# Fitting a minibinder to the loops of YdfG

The site on YdfG, an NADP-dependent 3-hydroxy acid dehydrogenase from Actinomycetota, posed a mixed chemical problem. It consisted largely of loops, with charged side chains and exposed backbone beside aromatic and aliphatic patches. Covering such a surface buries nonpolar groups, but it also strips water from polar ones, which then need new partners.

All structures and binding outcomes here were computed, and none was measured in an experiment.

Target sequence: MSAAADDTCATSEPPRPPRTDPPVVLLTGATRGTGRAVAEGLHAAGWRVHALSRTPVRLPWLHEVACDLRYPEQVGPAVDRVASAAGGLDAVVTGGVVRAFGDVAALPLDDWREAVDVNLTSVLALVQSALPHLRRGGGRIVLMGSHAGSRFFEGGAAYCMTKASLKALAEVLLLEERVHGVRTTLLSPGAIANLPGDDSPTKMATSSVAQAVRWTLEAPDDTVVGELELRPARLPAHQAVSGLDRLQAV

Starting 89-residue minibinder: GLSPAAREAERRLRAVLRANAGDSYLDDEKDAENVLRLVRIQARSGELAEIADTLEDIGFISTPEDIAVLEAYLRANAGGVEVSGFYRR

A model of the two together, with the target as the first chain:
């Protein structure tokens, strides 16, 4: 079932079957790994899939616009090109990640800035540019968080802070955009088997994450999926814990 | 200044980290270097299981063979791993 919302709600008639002209989703970070699996899953489900790509994937069904998320000013024009070419925009799924690690006392500021630009600033720029298009039909936003946004570790400040900030963005968007029918989800996965052939028992398959994204985008109009946390079904023998919880251990 | 054993263990760990990279906006070599920096930071106070759990949670170690490579690196570099700037021992 396509995620295109029927805005003629509150009638006595049942919803019509899905239309022949499918809804449009814009992805970032769709080249490989989880983002690729999301693109493939939505395509197989009948979505018209567009992507902002730094390096083209060149699949026949994937409509790509060149964009380098390290330069957030490129995002607005790229989103406008997508919406113009597609005739609208019904959903956005944010991907693309930079992992920068270092002690707080010594983290190079250039590494910090690069992580902030890709993981946070470009996400804001994408949302800002997509919102006028999403408001037309009550579209959907999925922000790809991480367990690192709530489970912090030594060396992780830049990565953890950028992922933690997405919770605030998701909640503020829900509050500000509810009057326009736009729904926002923070999706926070743990370990994912991003490379083909990785069948680690302590990782989720990329297809499992893609299924969760699709379910969120296709949720009924009377429902907002606020946050969705995904964990591998089999936990490691020694489970990682928050740094604060480790301070209580003797 | 690494010993030959430490250099070999590091080469093998880098290969594992590159082979598990897959969703970074950066190229796989730079992503693997960032994760190696994380390993060096955590090696100052962490044990194999804790470091492996962190790397598994972010998706950079996936098989028992990968964990064995991490263990060999940590053993070869125990107490001697240099980490940028903050923590020296």
């Amino acid at each position: 079932m396509s995620a295109a919302a029927d805005d003629t709600c509150a009638t006595s008639e049942p919803p019509r079957p899905p239309r022949t002209d499918p809804p449009v989703v814009l992805l970032t970070g769709a080249t490989r790994g989880t983002g690729r699996a999301v693109a493939e899953g939505l395509h197989a489900a009948g979505w018209r899939v567009h992507a902002l790509s730094r390096t083209p994937v060149r699949l026949p069904w994937l409509h790509e616009v060149a964009c380098d998320l390290r330069y957030p000013e490129q995002v607005g024009p790229a989103v406008d090109r997508v919406a113009s070419a597609a005739g609208g925009l019904d959903a956005v799924v944010t991907g693309g990640v930079v992992r920068a690690f270092g002690d707080v006392a010594a983290l190079p500021l250039d590494d910090w800035r690069e992580a902030v630009d890709v993981n946070l600033t470009s996400v804001l720029a994408l949302v800002q540019s997509a919102l006028p298009h999403l408001r037309r039909g009550g579209g959907r936003i999925v922000l790809m968080g991480s367990h690192a946004g709530s489970r912090f570790f030594e060396g992780g400040a830049a990565y953890c802070m950028t992922k933690a900030s997405l919770k605030a963005l998701a909640e503020v968007l829900l509050l500000e955009e509810r009057v326009h029918g736009v729904r926002t989800t923070l999706l926070s996965p743990g370990a994912i088997a991003n490379l083909p052939g990785d069948d680690s028992p302590t990782k989720m398959a990329t297809s499992s994450v893609a299924q969760a994204v699709r379910w969120t985008l296709e949720a009924p109009d009377d429902t907002v999926v606020g946050e969705l946390e995904l964990r591998p079904a089999r936990l490691p023998a020694h489970q990682a814990v928050s740094g604060l919880d480790r301070l209580q251990a003797v | 200044g690494l010993s030959p054993a430490a250099r070999e263990a590091e080469r093998r760990l880098r290969a594992v980290l590159r082979a598990n990279a897959g969703d970074s906006y950066l190229d796989d070599e730079k992503d693997a270097e960032n994760v190696l920096r994380l390993v060096r930071i955590q090696a100052r106070s962490g044990e194999l299981a804790e470091i492996a759990d962190t790397l598994e949670d972010i998706g950079f170690i996936s098989t028992p063979e990968d964990i064995a490579v991490l263990e060999a690196y940590l053993r070869a570099n125990a107490g001697g791993v240099e980490v940028s700037g903050f923590y020296r021992r």

Each step mutated the parent sequence, meaning the best binder so far. Mutations were carried forward only when the variant ranked higher.

## Step 1: Ser62Gln

Ser62Gln ranked lower than the parent sequence. The loop serine had rested against target Lys203. Glutamine kept that contact, reached target Asp198 and hydrogen-bonded through its backbone to target Ser200. The binder also shifted, so the longer side chain may have been accommodated at the expense of overall fit.

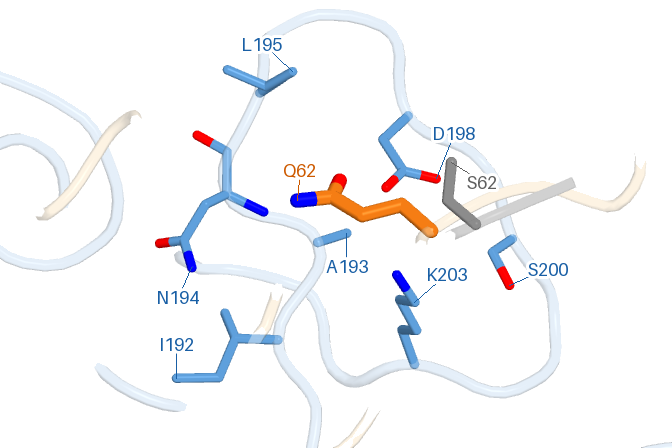
Ser62Gln, with the old side chain gray, the new one orange, and target residues including Asp198, Ser200 and Lys203 blue. In every panel, a dashed line is a polar contact in that particular model; a bond that most other predictions lack is treated as absent in the text.

## Step 2: Asn34Lys/Thr54Ile

Asn34Lys/Thr54Ile was a predicted loss. In helix 2, lysine preserved asparagine's hydrogen bond to the backbone of target Arg99 and added a salt bridge to target Glu114. In helix 3, isoleucine lay against target Phe153, as threonine had. The binder moved and its Tyr25 left target Arg70, but neither mutation was an evident culprit.

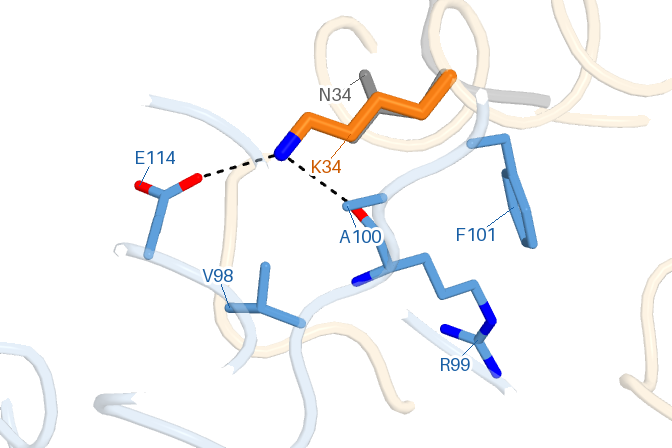
Asn34Lys beside target Arg99, Phe101 and Glu114.

## Step 3: Tyr25Leu/Asp57Ser

Tyr25Leu/Asp57Ser left the ranking about the same. Leucine retained the binder loop's backbone hydrogen bonds to target Arg54 and Val97, while giving up tyrosine's packing against Arg54, Arg70 and Val118. In helix 3, serine dropped the salt bridge to target Arg151. New contacts from binder Ile58 to target Arg99 and Tyr159 may have compensated.

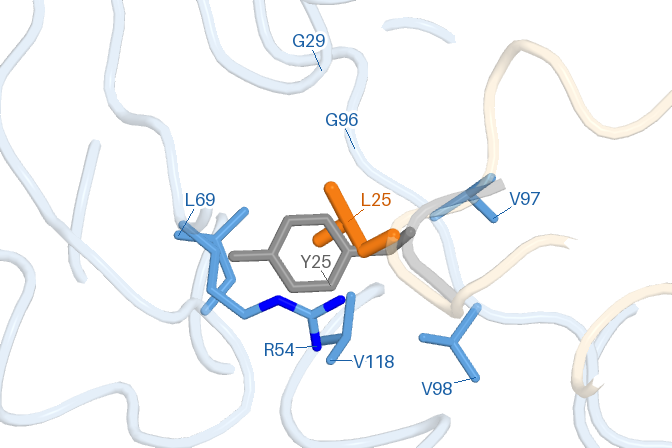
Tyr25Leu among target Arg54, Leu69, Gly96 and Val97.

## Step 4: Gly22Ala

Gly22Ala made no appreciable difference to the ranking. The loop's backbone still hydrogen-bonded to target Arg32. Alanine picked up a contact with target Asn194 as binder Asp23 lost its own, apparently an even trade.

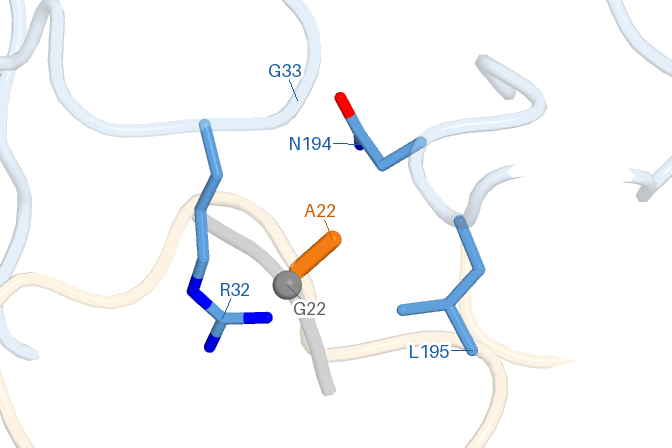
Gly22Ala near target Arg32 and Asn194.

## Step 5: Asp28Gln

The modelled interaction got weaker with Asp28Gln. This helix 2 aspartate had formed a salt bridge with target Arg32, whereas neutral glutamine only grazed Arg32 and Leu195. The binder also repositioned, rearranging contacts at its Tyr25 and Leu26, so the loss could not be pinned on the salt bridge alone.

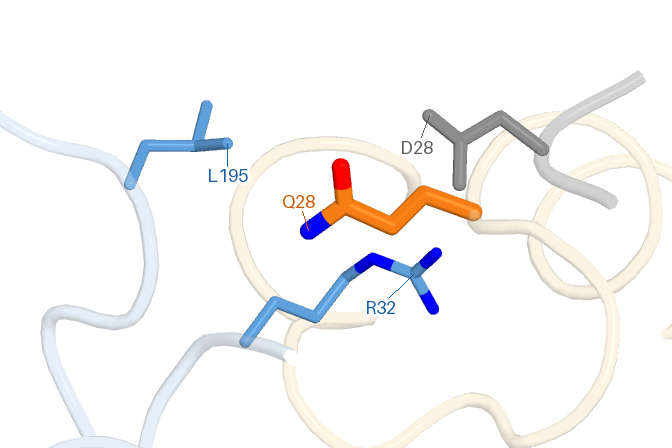
Asp28Gln with target Arg32 and Leu195.

## Step 6: Ile61Ser

Ile61Ser ranked higher and entered the parent sequence. Isoleucine in this loop had hardly reached target Lys203, while serine hydrogen-bonded to the backbone of target Ile192. A small hydroxyl probably suited that exposed backbone better than a branched hydrocarbon.

The binder settled differently, pairing its Lys30 with target Asp111 and bringing its Asp57 against target Ser146 and His147. Among the contacts given up was the salt bridge from binder Asp23 to target Arg99.

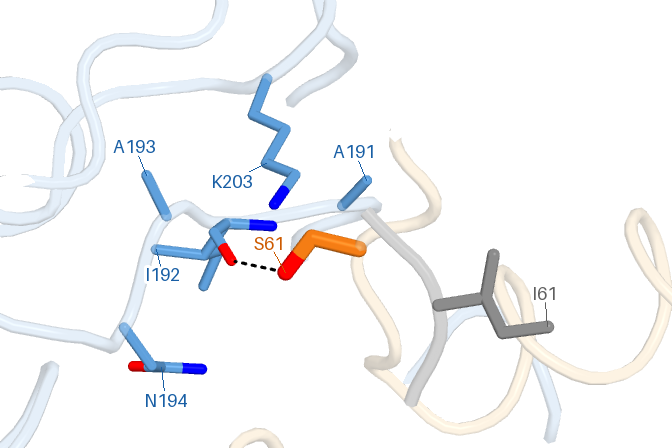
Ile61Ser near target Ile192, Asn194 and Lys203, with the old binder superimposed on the new pose.

## Step 7: Ala21Tyr

With Ala21Tyr, the modelled interface deteriorated. The loop alanine had only brushed target Arg32 and Arg99. Tyrosine leaned on Arg32, but the binding pose changed, suggesting that making room for the ring cost more than the contact returned.

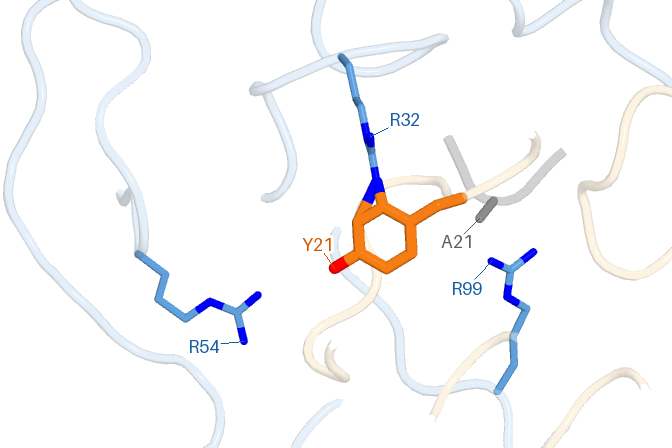
Ala21Tyr beside target Arg32, Arg54 and Arg99.

## Step 8: Leu38Pro/Asp57Glu

Leu38Pro/Asp57Glu produced a large predicted loss, and the binder could not be placed reliably. Its Leu38 had nestled against target Phe101, Phe153 and Gly155, and its Asp57 had paired with target Arg151. Proline plausibly disrupted both helix 2 and that packing, although the longer glutamate could have contributed.

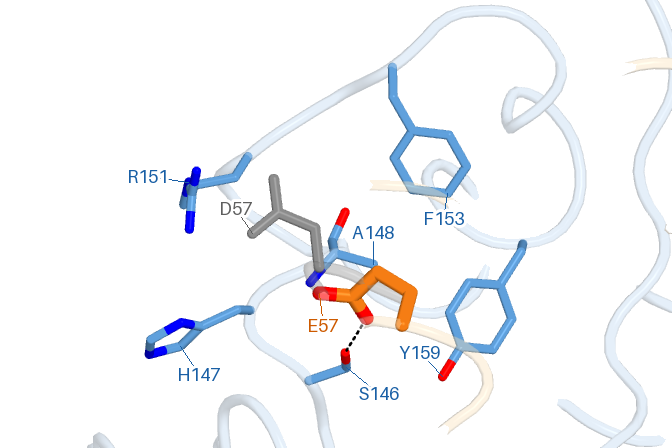
Asp57Glu with target Ser146, His147 and Arg151.

## Step 9: Arg37Lys/Ser61Glu

Arg37Lys/Ser61Glu ranked far lower, leaving the binding geometry uncertain. In the parent sequence, Arg37 on helix 2 had engaged both target Asp111 and the backbone of target Phe101, and Ser61 had bonded to target Ile192. Lysine may have lacked arginine's hydrogen-bonding reach, or glutamate may have been too large and charged for serine's place. The effects were not separated.

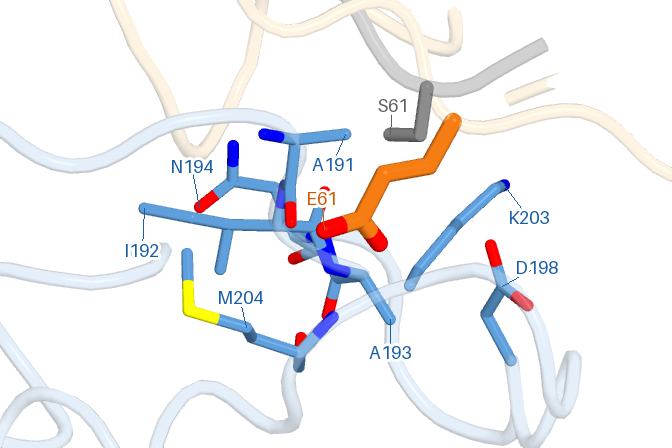
Ser61Glu near target Ile192, Asp198 and Lys203, with the variant superimposed on the earlier design's pose.

## Step 10: Asn34Met/Ala49Ile

Asn34Met/Ala49Ile came out roughly level with the parent sequence. Methionine exchanged a hydrogen bond to the target backbone for packing against target Arg99, Ala100 and Asp111. In helix 3, isoleucine met target His238, where alanine had met Leu244. Together these exchanges brought no clear benefit.

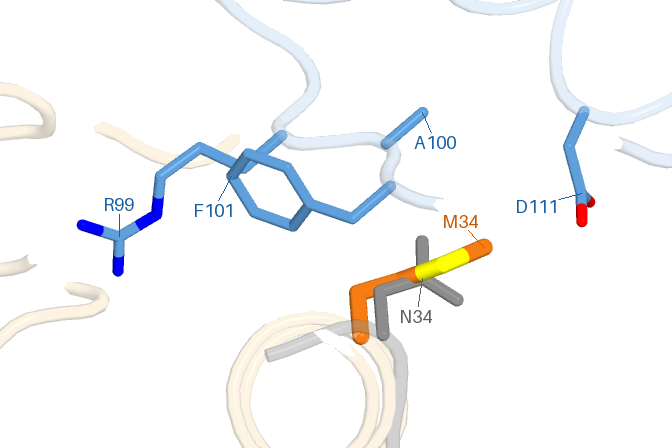
Asn34Met alongside target Arg99, Ala100 and Asp111.

## Step 11: Asp28Pro/Asp57Ala

The ranking held about steady with Asp28Pro/Asp57Ala. The salt bridges to target Arg32 and Arg151 disappeared, and proline found no lasting partner. Alanine's backbone stayed bonded to target Ser146 and gained a hydrogen bond to target Ala148. Either the bridges mattered little or new contacts, including binder Ile67 against target His238, offset their loss.

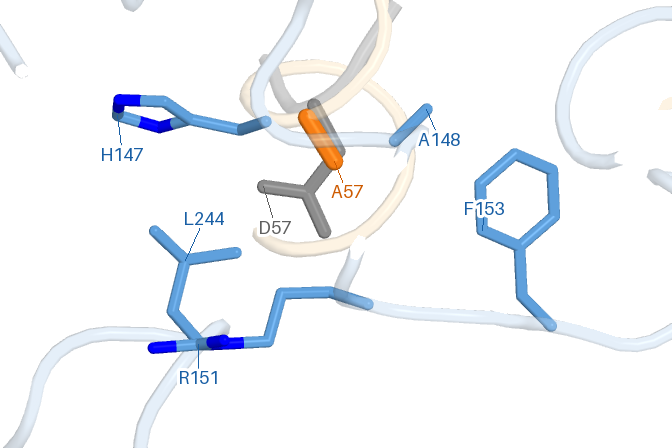
Asp57Ala near target Ala148, Arg151 and Phe153.

## Step 12: Tyr25Glu/Asp57Met

The modelled interface improved with Tyr25Glu/Asp57Met, and both mutations were carried forward. Glutamate lost tyrosine's hydrogen bonds to target Cys67 and Leu69, but kept the backbone bonds to Arg54 and Val97. It lay against target Leu69, Gly96, Val97 and Val118 without forming a salt bridge.

Methionine replaced the charge pair with target Arg151 by packing across Ala148, Arg151 and Phe153, while still touching His147. A flexible nonpolar chain plausibly suited this partly aromatic patch, but neither mutation was tested alone.

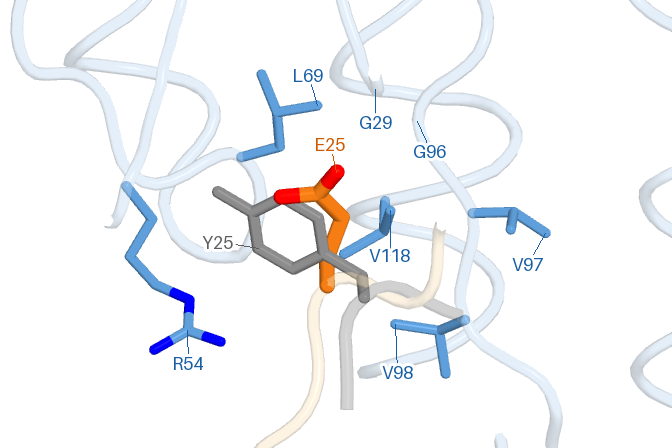
Tyr25Glu among target Arg54, Leu69, Val97 and Val118.

## Step 13: Asp28Gly

Asp28Gly was essentially neutral in the predictions. Glycine lost the salt bridge to target Arg32 and made no stable contact of its own, while binder Ser61 traded its bond to target Ile192 for contact with Leu195. The bridge appeared dispensable in this background.

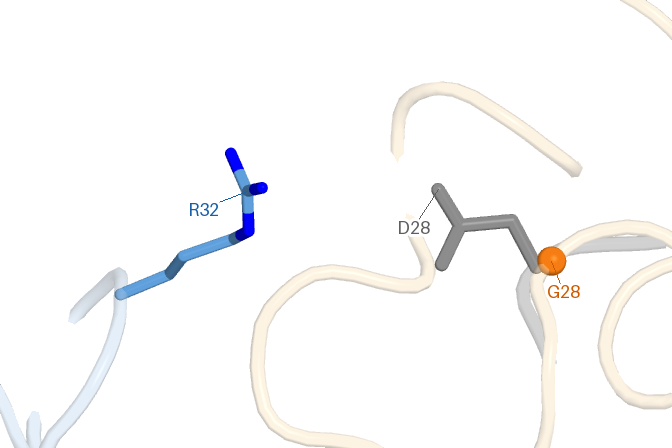
Asp28Gly opposite target Arg32.

## Step 14: Ala19Gln/Ser62Ala

Ala19Gln/Ser62Ala gave neither a predicted gain nor a loss. Position 19 in helix 1 only skimmed target Leu195, before and after. Position 62 hydrogen-bonded to target Lys203 through its backbone, which probably explained why the hydroxyl could go.

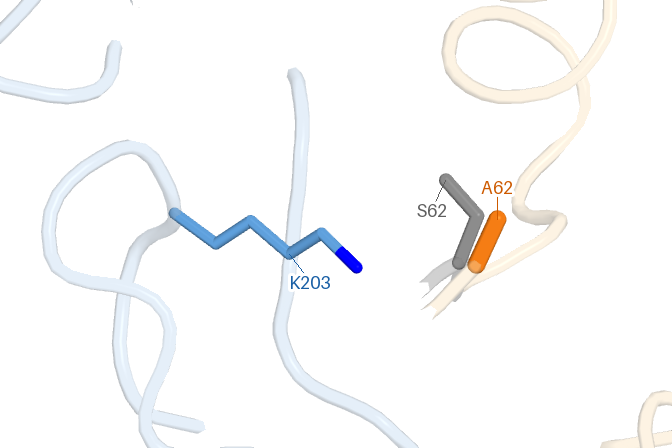
Ser62Ala next to target Lys203.

## Step 15: Ala49Leu

Ala49Leu ranked about even with the parent sequence. Leucine reached target His238, which alanine had scarcely touched, and binder Asp53 gained contacts with target His238 and Gln239. Extra contact with this target loop seemed to count for little.

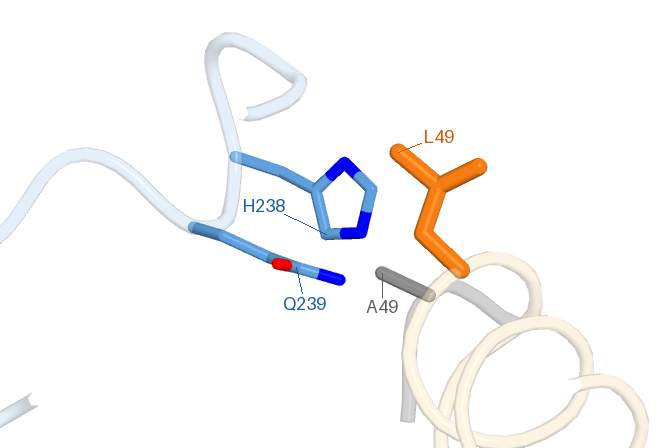
Ala49Leu beside target His238 and Gln239.

## Step 16: Ser61Ile

Ser61Ile made the modelled interaction weaker. In this parent sequence, serine had hydrogen-bonded to the backbone of target Ile192 and Asn194, and to target Asp198 and Lys203. Isoleucine kept only a glancing contact with Lys203. The salt bridge from binder Asp23 to target Arg99 returned but did not rescue the variant, consistent with step 6.

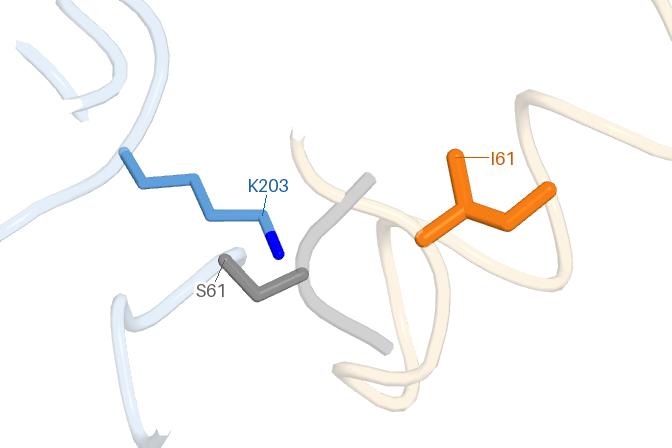
Ser61Ile near target Lys203, with the old binder superimposed on the new pose.

## The resulting design

The best design came from step 12 and carried Tyr25Glu/Asp57Met/Ile61Ser. It ranked far higher than the start, and its interface was predicted with confidence.

Final sequence: GLSPAAREAERRLRAVLRANAGDSELDDEKDAENVLRLVRIQARSGELAEIADTLEMIGFSSTPEDIAVLEAYLRANAGGVEVSGFYRR

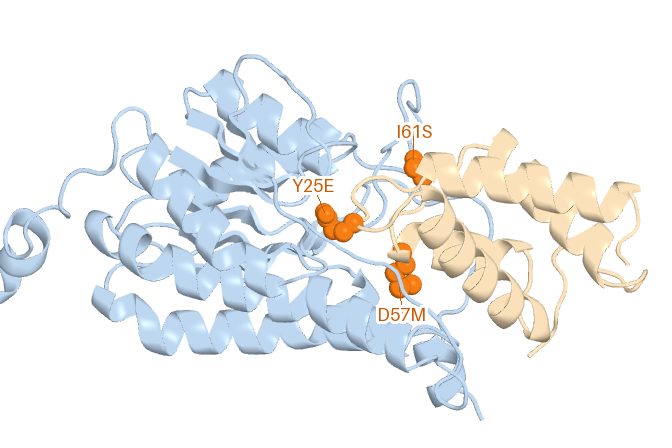
The whole final complex, with the target pale blue, the binder pale orange and the side chains changed by Tyr25Glu/Asp57Met/Ile61Ser as orange spheres.

## What this target wants from a binder

The predictions most clearly favored a small hydrogen-bonding side chain at binder position 61, where serine beat isoleucine in both directions. They also favored Met57, against the target's His147 to Phe153 patch, in combination with Glu25, whose backbone bonds were shared by every residue tried there.

Helix 2 carried much of the remaining modelled interface. Its nonpolar Leu38, together with Ile58 from helix 3, covered target Phe101 and Phe153. Around them, binder Lys30 and Arg37 paired with target Asp111, binder Asp31 with target Arg99, and binder Arg44 with target Asp103, though none of these was tested singly.

Larger nonpolar residues at binder position 49 added nothing evident, and position 28 tolerated glycine although glutamine ranked lower in an earlier background. The predictions favored keeping positions 21 and 62 small, and avoiding Asn34Lys/Thr54Ile. They went most strongly against Leu38Pro/Asp57Glu and Arg37Lys/Ser61Glu, each of which altered both helix 2 and a second contact site.